Mutational analysis of a minibinder against an MHD2 domain-containing protein

The target is an MHD2 domain-containing protein from Sordariomycetes.

Target sequence: MDEPLRVLRRNLDFLSRALSAASLRRVWYEALYRLQDTLWNGVLVRQSFTALGAAQFAHDAGALLALVDRYLPAGSSALEPLRQGLRLLNLPSSSSAPAAGAGPTTMTLKEAADRAFASNEEARRLLEELGLEALTPTNARQILERRVENSESIGW

Starting binder sequence: SLARSALARLLFYVAYVLTGGDREAAVRLYRAMRRGEPPPEAILRKMSPESREAARSFIELFREAERQ

Backbone model:
Amino acid sequence: MDEPLRVLRRNLDFLSRALSAASLRRVWYEALYRLQDTLWNGVLVRQSFTALGAAQFAHDAGALLALVDRYLPAGSSALEPLRQGLRLLNLPSSSSAPAAGAGPTTMTLKEAADRAFASNEEARRLLEELGLEALTPTNARQILERRVENSESIGW
Amino acid sequence: SLARSALARLLFYVAYVLTGGDREAAVRLYRAMRRGEPPPEAILRKMSPESREAARSFIELFREAERQ
């Protein structure tokens, strides 16, 4: 038996039971808010991301979000700001990358940054159009400037 | 991996919440929870009855997961 696989299975079983326990629900929400703060302030708005780095972070954080979503009633709503921040971080560098079916609804990093830094009103409109209403204009600007494509622009 | 690190951080944050934000007590409680061992009595005495009950529930759930 592979010991790393055994440890992973035990951790997943523990997590499923602990997240489902009604008596622990309030403690879990508070702990998840603190985890979100750690990921947000320590990684999301602190590191510089390439497209691959942004995708890797979203993939890793998404695994955690999926476990919470599955086993804690309404628990993933507590992490909605992080979920939406990851979506914003992963906007494409150029519109030429999307397939034709992605069409004019595909927002690029540059378009989003231009709108987010124009004004709070325009940033709110941007976030509403993208379905990212858990984020504030300040959040949007903090996240968009973490992509290397935007920080390489002198026009920030 | 981030998934493994996230579980450890969640366990610590649970302990931190249960001890009322006492970081030293949280470290000791976290270790007890990770091992499925009774927490130090000195730490339990300072916790509310509700928090003590939650800590015991958490440890029992961890022990059950380890047995499977």
């Amino acid at each position: 038996m592979d010991e790393p696989l055994r440890v992973l299975r035990r951790n997943l079983d523990f997590l499923s039971r602990a997240l489902s326990a009604a008596s622990l629900r309030r403690v879990w929400y508070e702990a998840l808010y603190r985890l979100q703060d750690t990921l947000w302030n320590g990684v999301l708005v602190r590191q510089s991301f390439t497209a691959l780095g942004a995708a890797q972070f979203a993939h890793d954080a998404g695994a955690l979000l999926a476990l919470v979503d599955r086993y804690l009633p309404a628990g993933s709503s507590a992490l909605e700001p992080l979920r939406q921040g990851l979506r914003l971080l992963n906007l494409p560098s150029s519109s030429s990358a999307p397939a034709a079916g992605a069409g004019p609804t595909t927002m690029t990093l540059k378009e989003a940054a231009d709108r987010a830094f124009a004004s709070n009103e325009e940033a709110r409109r941007l976030l509403e159009e993208l379905g990212l209403e858990a984020l504030t204009p300040t959040n949007a600007r903090q996240i968009l400037e973490r992509r290397v494509e935007n920080s390489e622009s002198i026009g920030w | 991996s981030l998934a493994r690190s996230a579980l450890a951080r969640l366990l610590f944050y649970v302990a931190y919440v249960l001890t009322g934000g006492d970081r030293e007590a949280a470290v000791r409680l976290y270790r007890a929870m990770r091992r499925g061992e009774p927490p130090p009595e000195a730490i339990l005495r300072k916790m509310s009855p509700e928090s003590r009950e939650a800590a015991r529930s958490f440890i029992e759930l961890f022990r059950e997961a380890e047995r499977q």

All structures here are computed, and every effect on binding is a prediction rather than a measurement.

1. The first mutant of the binder is L7->N + L10->W + Q68->K. L7 contacts target N11, L10 sits against target W28, A31, L32 and L35, and Q68 grazes target D13 and R17. Predicted affinity falls, and the starting sequence remains the working design. The mutant has no reliable placement on the target. Tryptophan may be too bulky for the hydrophobic patch that leucine occupies.

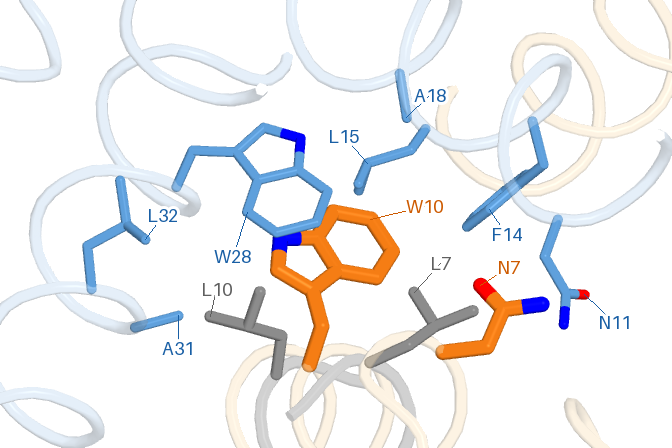
L10->W and L7->N are overlaid on the starting pose near target N11, W28, A31 and L32, with old side chains gray, new ones orange and target residues blue. Only one of the repeated predictions is pictured each time, with dashes for its possible hydrogen bonds; the description keeps to bonds found in a majority of the models.

2. L61->D + A65->G + E66->F alters binder helix 4, where L61 meets target A18, A65 meets target F14, and E66 forms a salt bridge with target R10. Predicted binding is weaker. No dependable complex emerges. A charge at a nonpolar contact, a helix-loosening glycine and the removal of the salt bridge could each contribute.

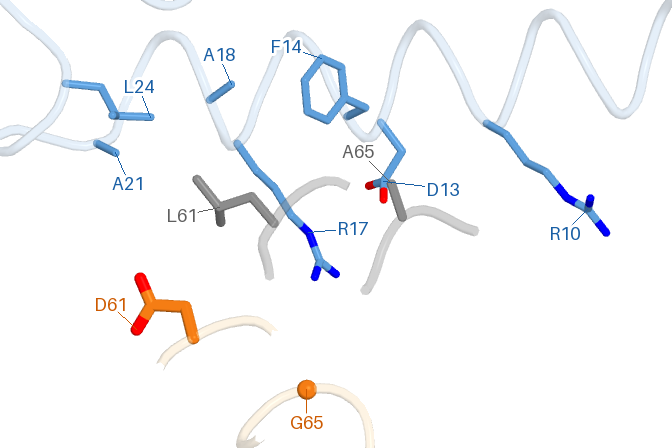
L61->D and A65->G are overlaid on the starting pose near target F14, R17 and A18.

3. In L7->K + Y13->E + E50->T, the original L7 touches target N11 and E50 brushes target R26. Binder Y13 lies along target A31, R34 and L35 and hydrogen-bonds to target T38. The mutant underperforms in silico. Its binding mode is uncertain, but glutamate probably cannot replace the broad surface of the tyrosine ring.

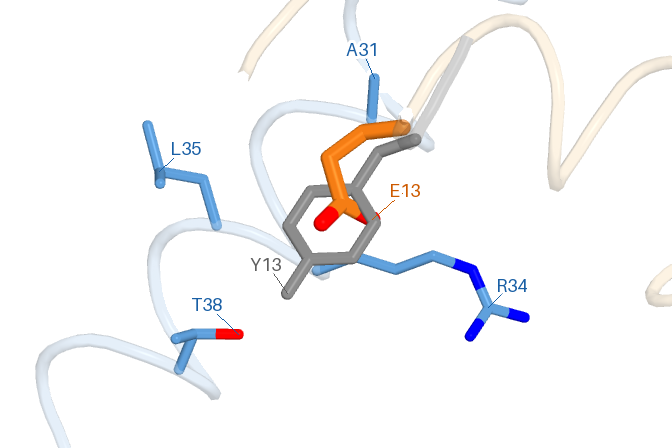
Y13->E is overlaid on the starting pose beside target A31, R34, L35 and T38.

4. A54->V + A65->V + E66->W enlarges three side chains in binder helix 4. A54 lightly touches target L24, A65 rests on target F14, and E66 pairs with target R10. Predicted binding is reduced. The mutant cannot be placed with confidence; valine's modest helix propensity and the missing charge pair are possible causes.

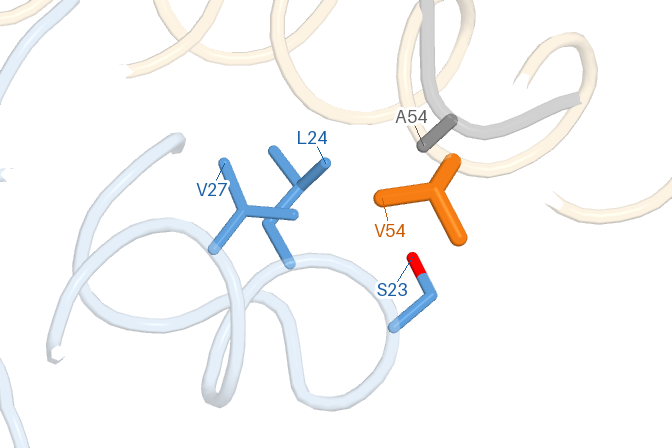
A54->V is overlaid on the starting pose near target S23, L24 and V27.

5. L2->F + V17->I + A65->M changes three nonpolar contacts: L2 with target F57, D60 and A61, V17 with target V27 and E30, and A65 with target F14. Predicted affinity rises, and this mutant becomes the working design. The binder shifts on the target. F2 and I17 keep the earlier contacts and add target L39 and A31, respectively, while M65 has no stable partner. Fuller hydrophobic packing at both ends of binder helix 1 may explain the gain, although no mutation is isolated.

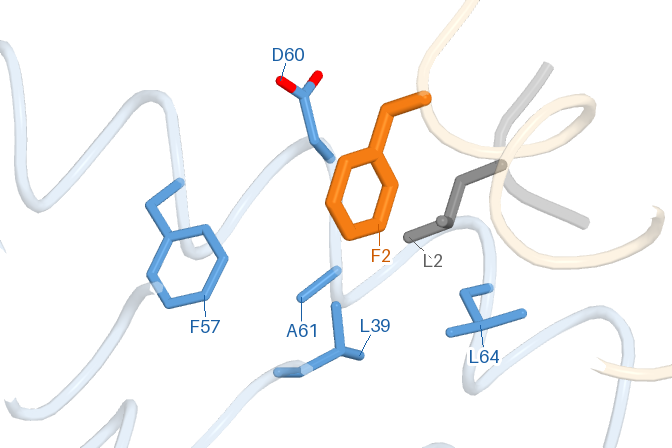
L2->F is shown with target L39, F57, D60, A61 and L64.

6. L10->F + E50->A is made in the new working design, where L10 contacts target W28, A31 and L32, and E50 hydrogen-bonds to target S23. Predicted affinity falls sharply. No reliable pose is found. As in mutant 1, an aromatic ring may crowd the site of binder L10, but removing the hydrogen bond could also matter.

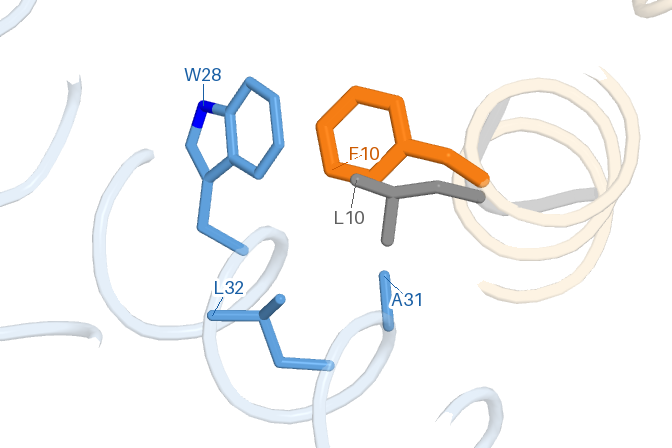
L10->F is overlaid on the working design's pose against target W28, A31 and L32.

7. L18->Y + E64->L replaces a leucine resting on target V27 and a glutamate that only skims target N11. Predicted binding is much weaker. The modeled complex is too uncertain to show why, though tyrosine may fit poorly where the smaller leucine meets the target.

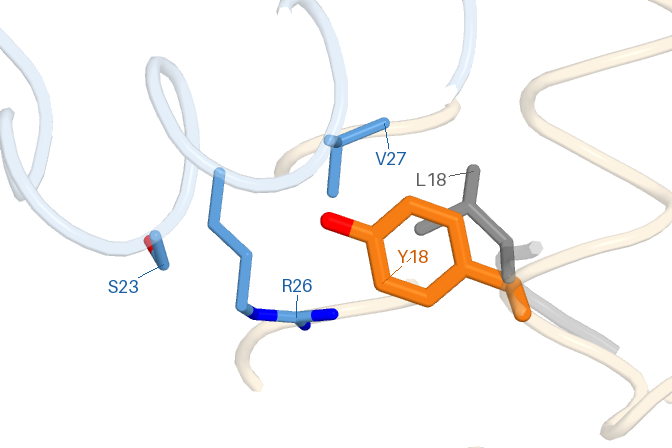
L18->Y is overlaid on the working design's pose near target S23, R26 and V27.

8. A3->V + E60->I changes two binder residues that lack persistent target contacts. The mutant outperforms the working design in silico by a wide margin and replaces it. V3 packs against target A63 and L64, while I60 just reaches target L15. Elsewhere, binder L61, E64 and Q68 gain contacts with target W28, Y71 and L67, respectively. The added nonpolar surface may help seat helices 1 and 4 together, but the two mutations' contributions cannot be separated.

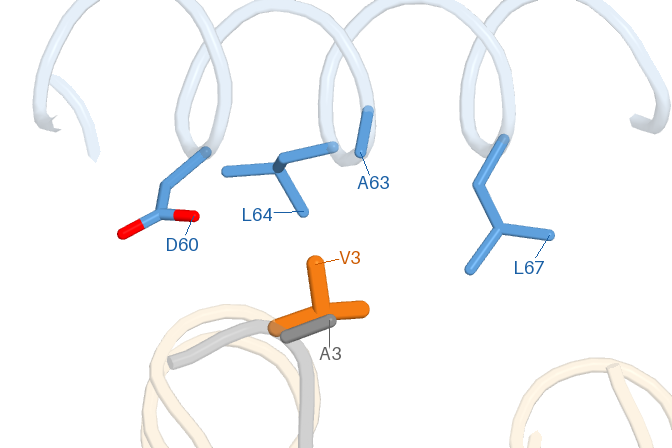
A3->V is shown with target D60, A63, L64 and L67.

9. In R9->Q + Y13->D + L61->I, the original R9 contacts target L35 and T38, Y13 spans target A31, R34, L35 and T38, and L61 meets target W28 and Y71. Predicted binding is greatly reduced. Q9 keeps only target L35, D13 loses target L35 and the hydrogen bond to T38, and I61 trades target Y71 for L15. Binder V3 and F62 also lose packing, which suggests that the interface loosens beyond the mutated sites.

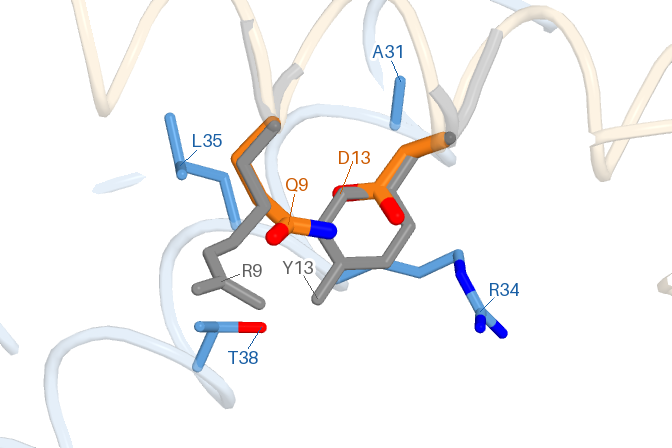
Y13->D and R9->Q are shown with target A31, R34, L35 and T38.

10. R9->Q + S57->R replaces the arginine lying on target L35 and T38 and a serine that grazes target L15 and L24. Predicted binding is essentially unchanged, and the working design is kept. Q9 retains target L35 alone, while R57 contacts target L24 but lies near the like charge of target R17. Either both mutations are tolerated or their effects offset each other.

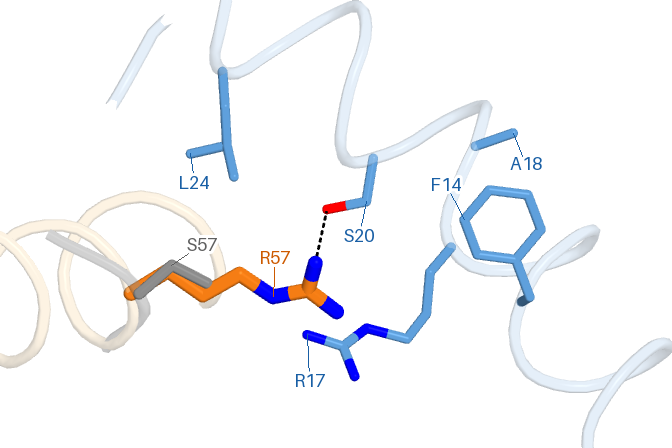
S57->R is shown with target F14, R17 and L24.

11. Y13->K + E64->I removes the tyrosine that hydrogen-bonds to target T38 and the glutamate that now rests on target Y71. The mutant underperforms severely in silico. It has no well-defined bound position. Lysine lacks the ring's flat packing surface and might be repelled by target R34, although the isoleucine may share responsibility.

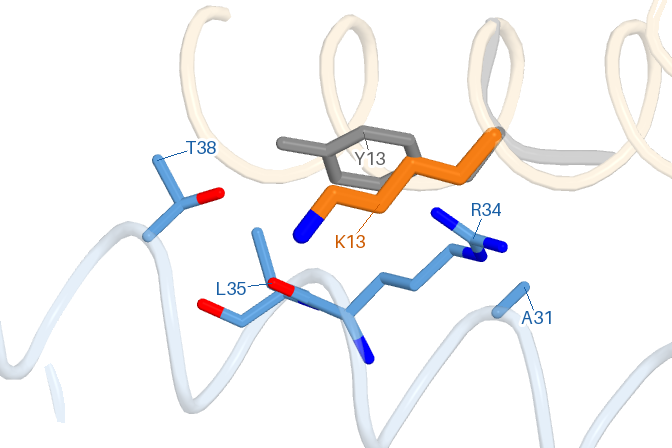
Y13->K is overlaid on the working design's pose beside target A31, R34, L35 and T38.

12. Y13->D + Y16->S replaces two binder tyrosines that both contact target R34, with Y13 also reaching target A31, L35 and T38. Predicted affinity falls. D13 keeps only target A31 and R34, and S16 scarcely reaches the latter. Binder I17 picks up target R34, but R9 loses target T38 and F62 loses target W28. The short polar side chains probably cover this target helix less well than the rings do.

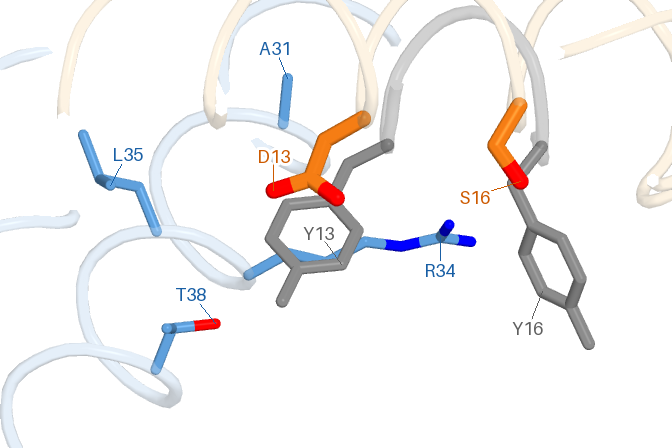
Y13->D and Y16->S are shown with target A31, R34, L35 and T38.

13. L11->A + Y13->D + S57->R again replaces the tyrosine bonded to target T38, along with L11, which now has no consistent partner, and S57, which skims target L15 and L24. Predicted binding is far weaker. A11 makes no lasting contact, D13 holds only target A31 and R34, and R57 lies against target F14 and L15. Binder V3 loses target L64, and Y16 loses target R34. Removing the ring likely contributes, and shortening L11 might disturb the binder's own packing.

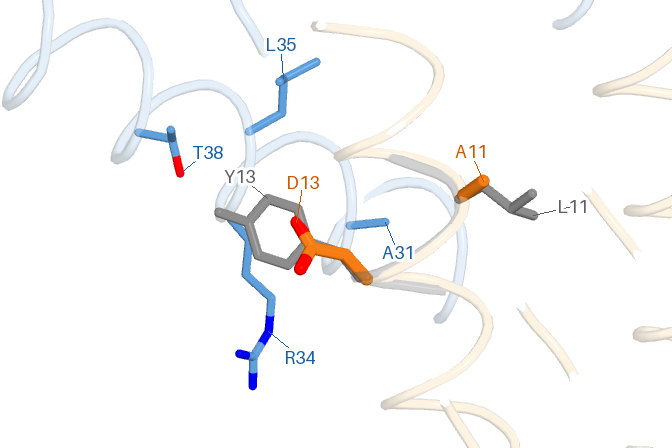
Y13->D and L11->A are shown with target A31, R34, L35 and T38.

14. R9->Q + Y13->D changes two residues that both touch target L35 and T38. Predicted binding is reduced. Q9 keeps target L35 and D13 keeps target A31 and R34, but neither reaches T38, and binder F58 loses target L24. Because R9->Q appears tolerated in mutant 10, Y13->D is the likelier cause. Mutant 9 differs only by L61->I and fares worse, suggesting that leucine suits that position better in this background.

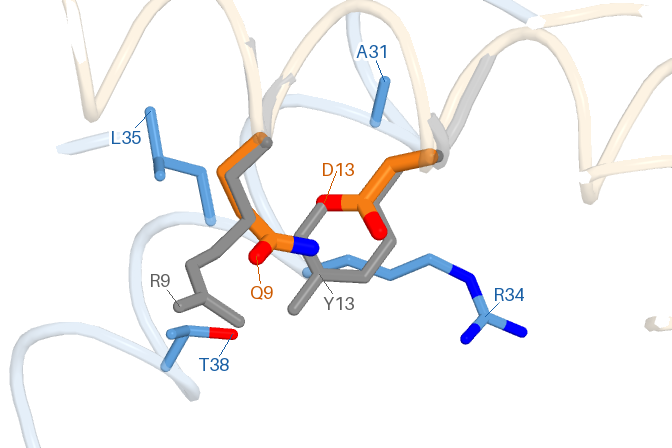
Y13->D and R9->Q appear beside target A31, R34, L35 and T38.

15. L7->I + Y13->D replaces a leucine that now contacts target L67, together with the tyrosine spanning target A31 to T38. There is a large fall in predicted affinity. The binder adopts a different pose, with I7 against target P4, L5, L8 and L64, and D13 touching only target R34. The new isoleucine contacts probably reflect a displaced binder more than a better fit.

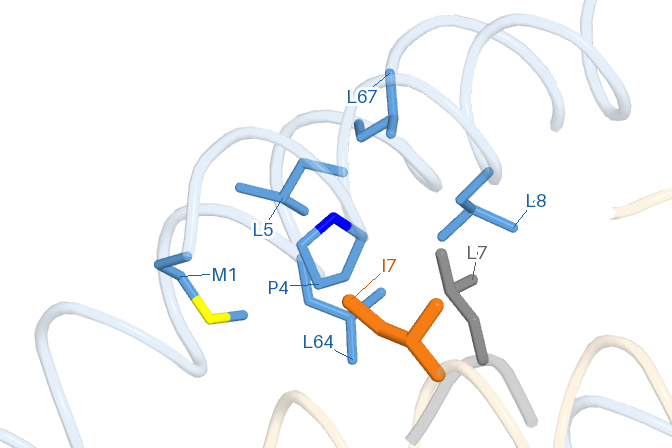
L7->I is shown with target P4, L5, L8, L64 and L67.

16. In Y13->D + R45->A + L61->I, the original Y13 bonds to target T38, R45 in helix 3 has no regular target contact, and L61 meets target W28 and Y71. Predicted binding is again much weaker. D13 retains just target A31 and R34, neither A45 nor I61 engages the target steadily, and V3 loses target L64. Weakening helices 1 and 4 at the interface together may explain the size of the loss, as in mutant 9.

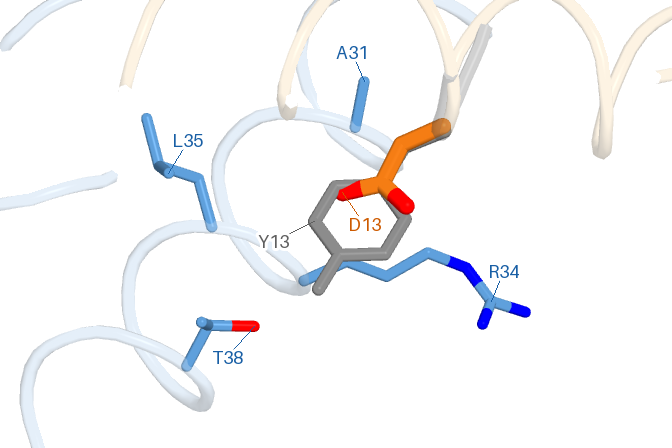
Y13->D is shown with target A31, R34, L35 and T38.

17. A54->I + E64->P replaces an alanine that brushes target L24 and the glutamate lying against target Y71. The mutant underperforms in silico. I54 contacts target S23, L24 and V27, and binder E50 gains a hydrogen bond to target S23. However, P64 has no stable contact, binder F58 loses target V27, and binder L61 and M65 lose target W28. Proline, which lacks a backbone amide hydrogen, probably distorts helix 4 enough to outweigh the added packing.

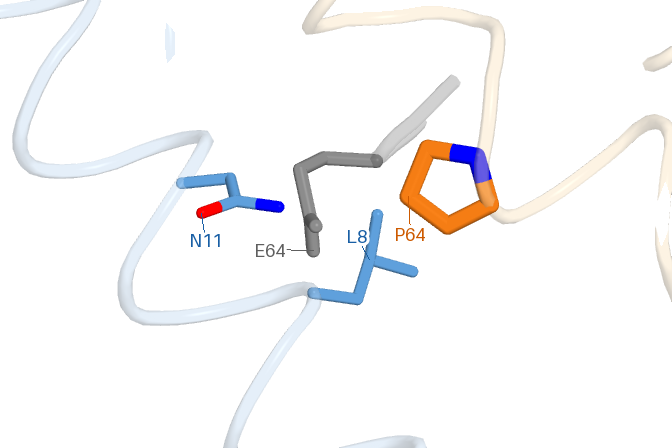
E64->P is shown near target L8 and N11, with the earlier binder overlaid on the mutant's pose.

The best design is mutant 8, which carries L2->F + A3->V + V17->I + E60->I + A65->M relative to the start. Its predicted binding is far stronger than that of the starting binder, and its interface is modeled with confidence.

Final binder sequence: SFVRSALARLLFYVAYILTGGDREAAVRLYRAMRRGEPPPEAILRKMSPESREAARSFIILFREMERQ

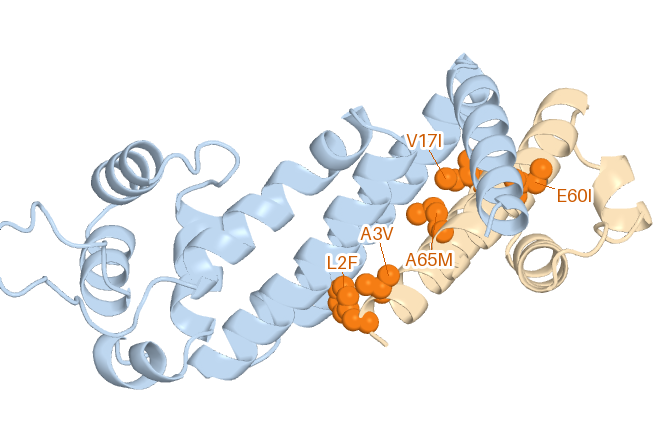
The final complex is shown with the target pale blue, the binder pale orange and the side chains that differ from the start as orange spheres.

The predictions favor a largely hydrophobic binding face built from helices 1 and 4. At the start of binder helix 1, they favor an aromatic F2 against target L39, F57, D60, A61 and L64, and a compact nonpolar V3 against target A63 and L64. Farther along, binder L7 meets target L67, and L10 fits against target W28, A31, L32 and L35. Binder Y13 supplies a ring for target A31, R34 and L35 and a hydrogen bond to target T38. Binder Y16 covers target R34, while the aliphatic V14, I17 and L18 gather around target V27.

On helix 4, the favored design sets the large nonpolar F58, L61, F62 and M65 around target W28. Binder L61, E64 and M65 contact target Y71, and the terminal Q68 hydrogen-bonds to target R70 and Y71.

The predictions disfavor charged replacements for binder Y13, aromatic residues in place of L10, aspartate or isoleucine in place of L61, and proline or glycine late in helix 4. Each of these is tested alongside other mutations, so the individual preferences remain inferences. The most consistent is to keep Y13, since every mutant lacking it has weaker predicted binding.